Design review of a minibinder against a gammaproteobacterial response regulator

The surface covered by the binder was a helical region of a response regulator from Gammaproteobacteria, where leucines and other nonpolar side chains lay among charged and polar ones. The target sequence may represent a single domain of that protein. All structures and binding effects described here were computed, and none was measured.

Target sequence: MKRSAKVSAVMHKLLIEKEMDGFSVIELRDASISISNDHTEPDEARKIVYRQILRFIKNDWLRSEGTGQKKRYFQTDLFKTLQVAPKPEAVEIEISSMTDYSILRRERSQYKGELEIVLGEIEEYQSLNHRFPELKVKLTPFLEQAKERSAHLLGKVNVLTNVLKTLSEGKTTC

Starting binder, 75 residues: SGMNAQALALTVALLELVYNPEPSTVAEIRRELQQLEDILDRMYREYGDDPIMQFFYRLFRRYHDKARRRFEAQQ

Each variant was made from the best design up to that point, called the template, and compared with it. The first template was the starting binder, which could not be placed on the target with confidence.

1. L15M, in helix 1 of the binder, was predicted to be detrimental to binding relative to the template. Methionine kept the position hydrophobic but replaced a branched side chain with a longer, more flexible one. Neither design had a reliable pose, so the loss could not be traced to a contact, and L15 stayed.

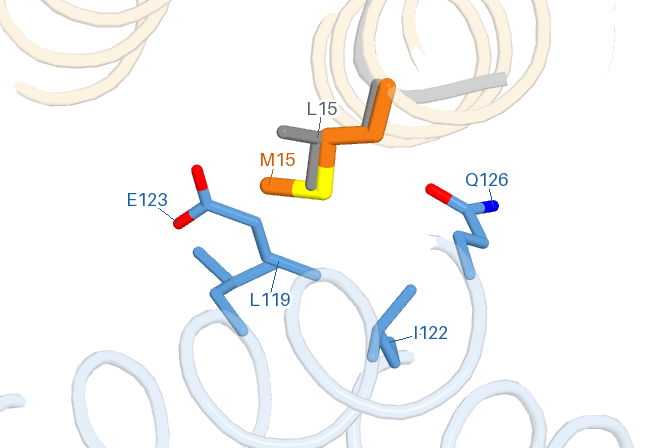
L15M is shown with target L119, I122, E123 and Q126, with the old side chain in gray, the new one in orange and target residues in blue. In every panel, a dashed line is a polar contact in that particular model; the text follows the consensus of the predictions, so the two can differ.

2. The E16Q variant was assessed, and the computed verdict was that the change was inconsequential. Glutamine removed a negative charge from helix 1 while preserving roughly the same size and a polar tip. The binder's placement remained uncertain, and the mutation was not kept.

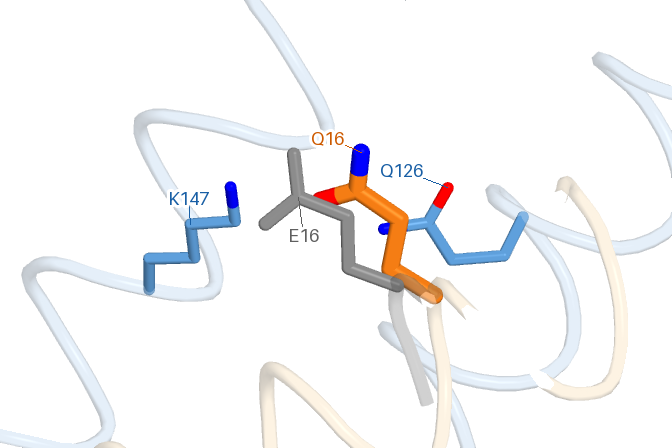
E16Q is shown with target Q126 and K147.

3. When E16L was introduced into the template, predicted binding weakened. Leucine removed both the charge and the side chain's ability to form hydrogen bonds. Since glutamine had been tolerated, polarity may have mattered more than charge here, although there was no dependable pose to support that inference.

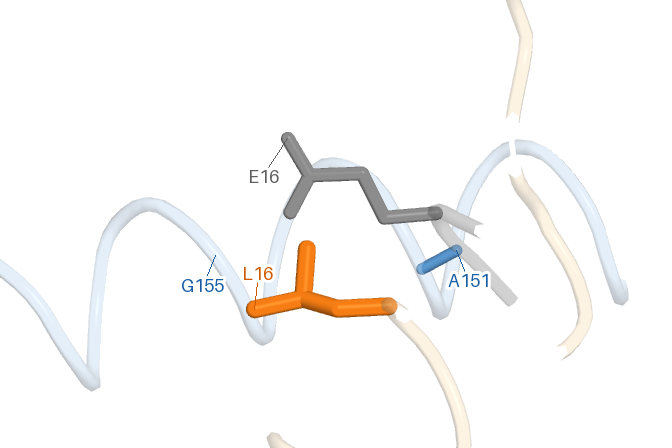
E16L is shown with target A151 and G155, with the old binder laid onto the new pose.

4. N20W, in the loop after the binder's first helix, was expected to harm binding. It put a bulky aromatic ring in place of a small amide of the kind often found in turns. Neither version settled convincingly on the target, leaving the cause open.

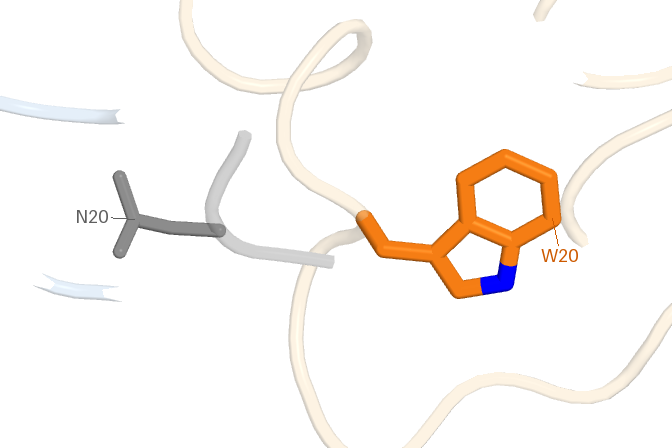
N20W is shown with the old binder overlaid on the new pose and no target residue near enough to draw.

5. For V12D, in helix 1, the computed verdict was detrimental. Aspartate brought a negative charge to a small hydrophobic position, and it is generally a poor helix former. Either property could have contributed, but no trustworthy contacts were available to distinguish them.

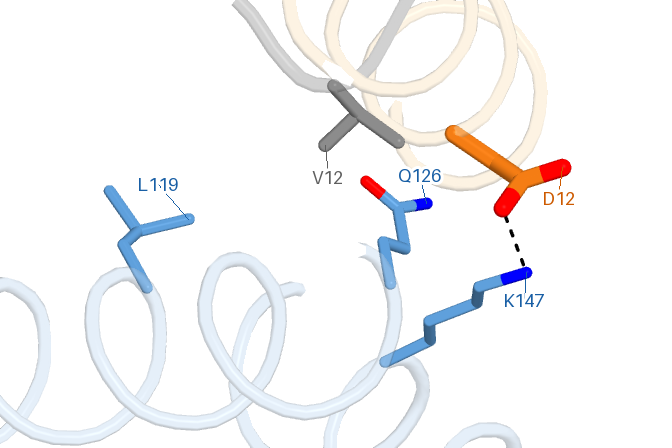
V12D is shown with target L119, Q126 and K147.

6. With N20G introduced into the binder's loop, modelled binding was weakened. Glycine removed the side chain and allowed the backbone more freedom, and the pose stayed unresolved. Both a much larger and a smaller residue had now fared worse than asparagine, which suggested that N20 might help shape the loop.

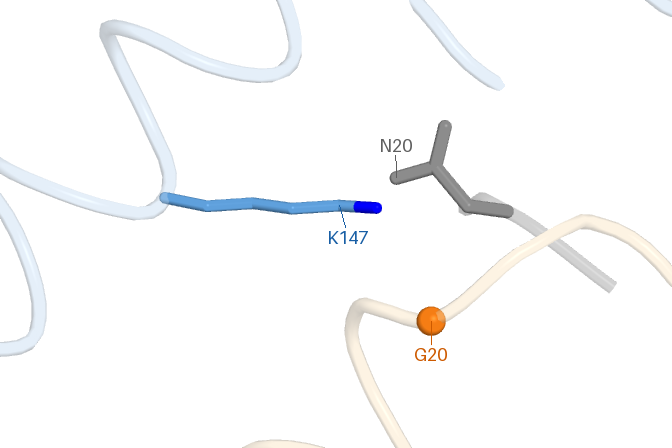
N20G is shown with target K147, with the old binder superimposed on the new pose.

7. E16Y was predicted to bind less well than the template. Tyrosine offered a polar hydroxyl, but on a large, rigid ring, and the binder again lacked a clear placement. Taken with the glutamine and leucine variants, this hinted that position 16 preferred a flexible polar side chain.

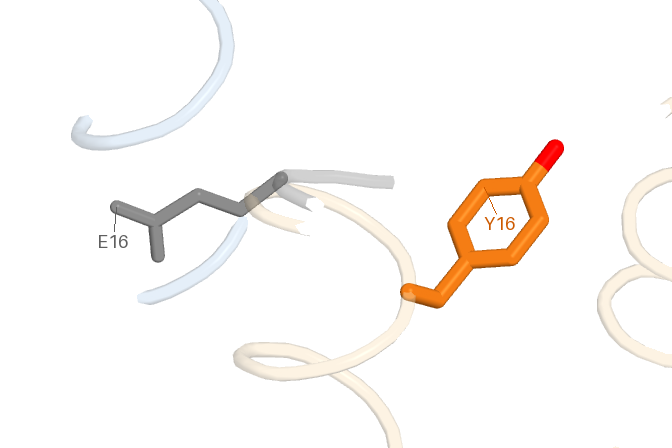
E16Y is shown with the old binder laid onto the new pose and no target residue within drawing distance.

8. The Y19M variant, at the end of helix 1, was evaluated, and the prediction was unfavorable. Methionine retained some hydrophobic bulk while giving up the aromatic ring and its hydroxyl. With both poses uncertain, it was not possible to tell which loss mattered.

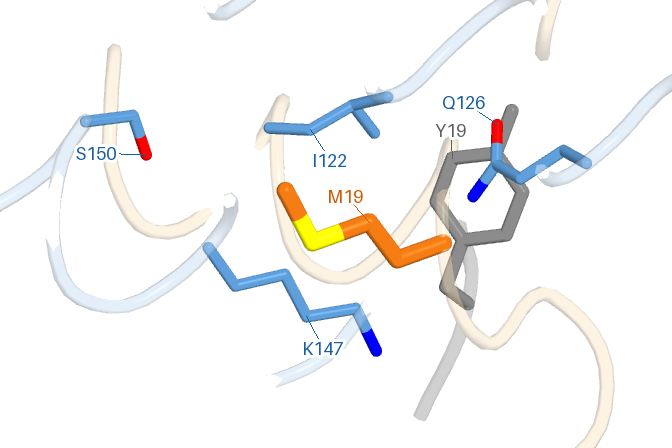
Y19M is shown with target I122, Q126, K147 and S150, with the old binder overlaid on the new pose.

9. When F55A was made in the binder's third helix, predicted binding declined. Cutting phenylalanine back to a methyl group removed a broad nonpolar surface. The position may have needed that bulk, though neither design was placed well enough to identify a partner for it. The starting binder remained the template.

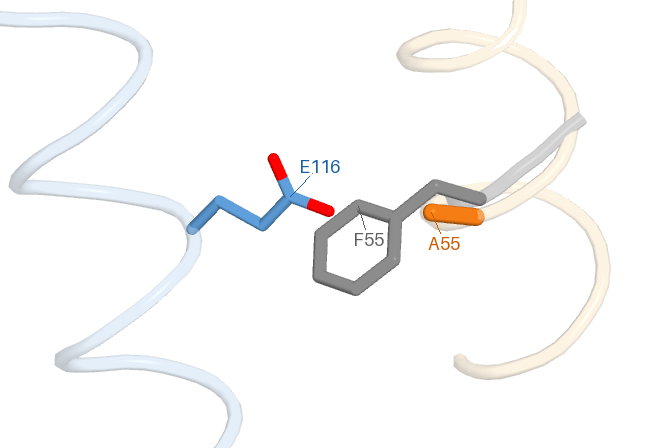
F55A is shown with target E116, with the old binder superimposed on the new pose.

10. L15K was computed to be detrimental relative to the template. It placed a long, positively charged side chain at a hydrophobic position of helix 1, and no reliable binding mode emerged. Methionine had also lost ground here, so leucine's compact, branched shape may have counted as well as its nonpolar character.

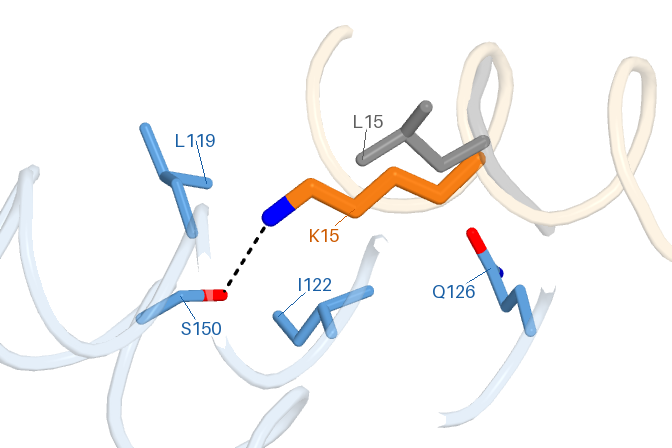
L15K is shown with target L119, I122, Q126 and S150, with the old binder laid onto the new pose.

11. The F55W variant was assessed, and the computed verdict was strongly beneficial. Where the template had no dependable placement, this binder took up a defined pose, with W55 of helix 3 resting against target K112. Tryptophan's broad indole ring suits lysine, since it can lie along the hydrocarbon part of that side chain and interact favorably with its charge. The order of alanine, phenylalanine and tryptophan suggested that more aromatic surface helped anchor the helix. F55W was carried forward as the new template.

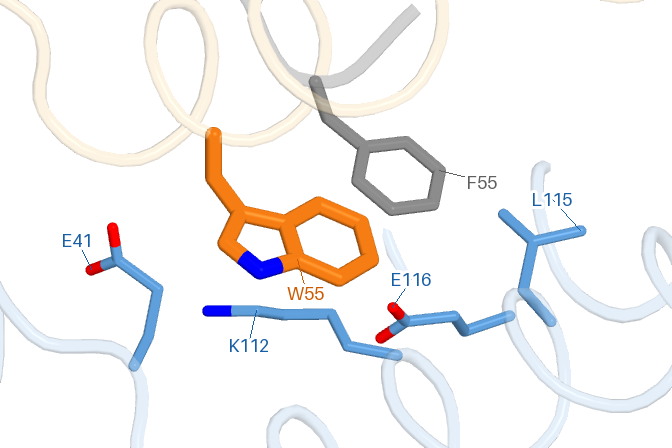
F55W is shown with target E41, K112, L115 and E116.

12. When V12A was introduced into this template, predicted binding weakened sharply. The binder's V12 had packed against target K147, and with alanine the whole binder lost its defined pose. Valine's branches probably filled space against the lysine's hydrocarbon stem that alanine could not reach. A need for nonpolar bulk would also fit the earlier aspartate result. V12 was retained.

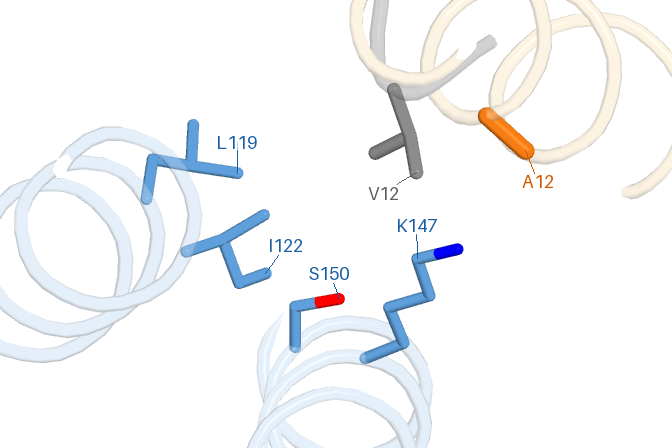
V12A is shown with target L119, I122, K147 and S150.

13. Y19R was predicted to be detrimental to binding. The binder's Y19 had formed a hydrogen bond with target E123, lain against E123, Q126 and S127, and made a backbone hydrogen bond to H130. Arginine touched Q126, S127 and H130, but lost the hydrogen bonds and the packing with E123, and formed no salt bridge despite its complementary charge. Since methionine had also done worse, the likely advantage of tyrosine was a rigid ring that packed while holding a polar group in place.

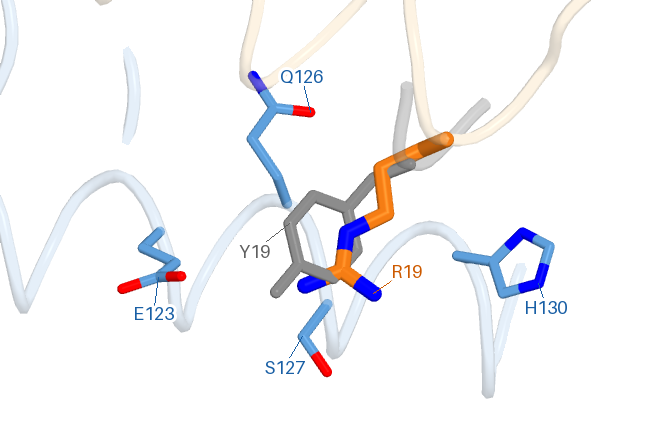
Y19R is shown with target E123, Q126, S127 and H130.

14. For I52E, near the start of helix 3, the modelled verdict was beneficial. Isoleucine had sat against target R108 and T161. Glutamate preserved that packing and added salt bridges to target R108 and K112. The gain plausibly came from matching a basic patch with an acidic group while keeping enough hydrocarbon length to pack. The template became I52E/F55W.

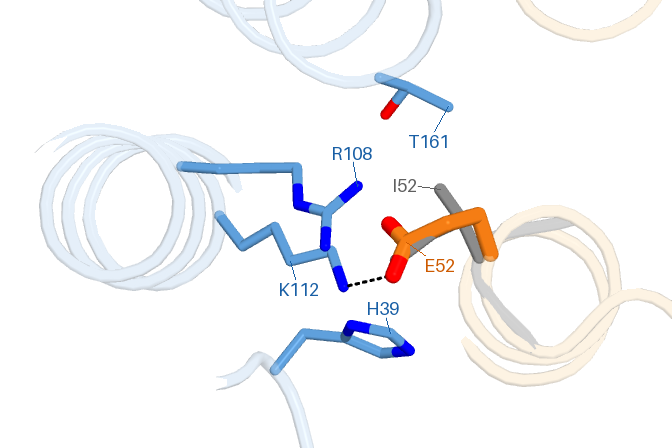
I52E is shown with target H39, R108, K112 and T161.

15. When P21K was placed in the loop after helix 1, computed binding was greatly weakened. Proline had only grazed target H130, and lysine found no lasting partner. Elsewhere, the binder's W55 gained a hydrogen bond to target E116, and its L59 gained packing with the same residue. These contacts did not explain so large a loss. Proline may have been restraining the loop in a useful shape, and it stayed in the template.

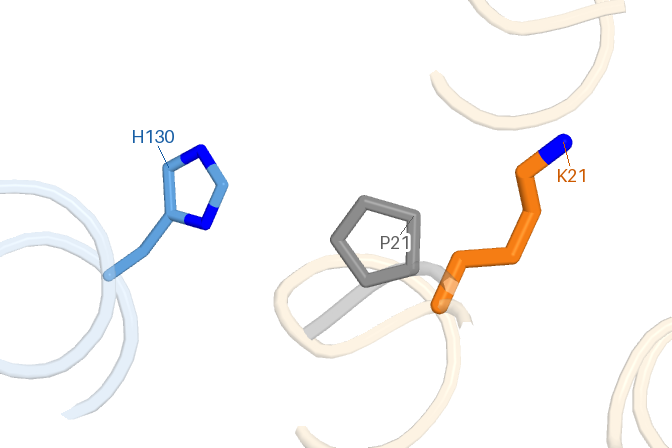
P21K is shown with target H130.

16. E52W was expected to be severely detrimental relative to the template. It removed the glutamate that had paired with target R108 and K112 and packed against R108 and T161, and the binder could no longer be positioned reliably. Loss of charge was probably only part of the cause, because uncharged isoleucine had supported a pose. The indole may also have been too large for the site.

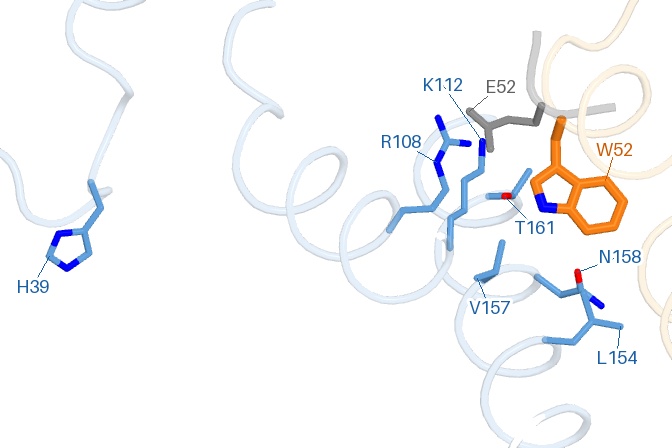
E52W is shown with target H39, R108, K112, L154, V157, N158 and T161.

17. The P51L variant, at the start of helix 3, was evaluated, and predicted binding was essentially unchanged. Proline had made no consistent contact, whereas leucine lay against target D43, outside the main helical site. Meanwhile, the binder's Y19 lost its hydrogen bond to target E123, and its W55 lost packing with target L115. The gain and the losses may have offset each other, and the mutation was not adopted.

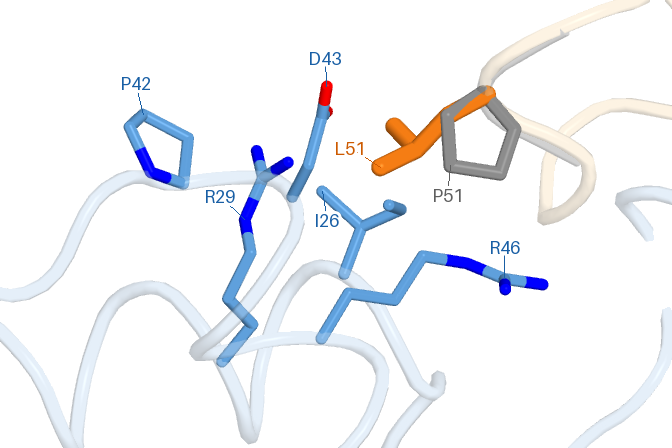
P51L is shown with target I26, R29, P42, D43 and R46, with the old binder overlaid on the new pose.

The best design overall was I52E/F55W. It had a confidently modelled interface and was predicted to bind far better than the starting binder.

Final binder sequence: SGMNAQALALTVALLELVYNPEPSTVAEIRRELQQLEDILDRMYREYGDDPEMQWFYRLFRRYHDKARRRFEAQQ

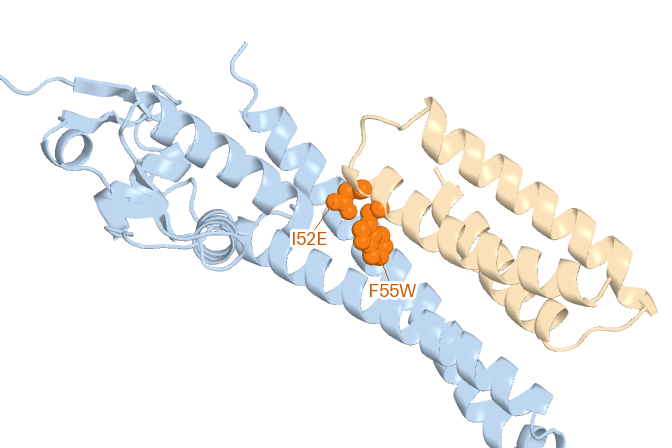
The whole final complex is shown with the target in pale blue, the binder in pale orange and the side chains changed by I52E/F55W as orange spheres.

The predictions favored a binder that laid helices 1 and 3 over the target's nonpolar residues and matched the charges around them. The clearest preferences were in helix 3. Position 55 did best with a large aromatic, and in the final model its tryptophan lay against target K112, L115 and E116. Position 52 did best with an acidic side chain that reached target R108 and K112.

In helix 1, the predictions favored a branched nonpolar residue at position 12 against target K147, and tyrosine at 19 against target E123, Q126, S127 and H130. Leucine at 15, beside target E123, and a flexible polar residue at 16, where glutamate touched target Q126 and paired with K147, were less certain preferences, because their substitutions were tried only before a pose emerged.

Other interface positions were never varied, so their roles rested on the final model alone. The binder's L8, F56, L59 and Y63 together covered target L115, L119, L154 and V157. Its N4 formed a hydrogen bond with target N158, as its Y63 did with the backbone of target G120. Its D50, R62 and K66 formed salt bridges with target K165, E116 and E123, respectively.

The predictions most strongly disfavored shrinking the binder's V12, putting tryptophan at 52 and exchanging the loop's P21 for lysine. They also argued against removing the rings at 19 and 55, adding charge at 12 or 15, and placing leucine or tyrosine at 16. They favored leaving N20 and P21 in place, even though that loop made little direct contact with the target.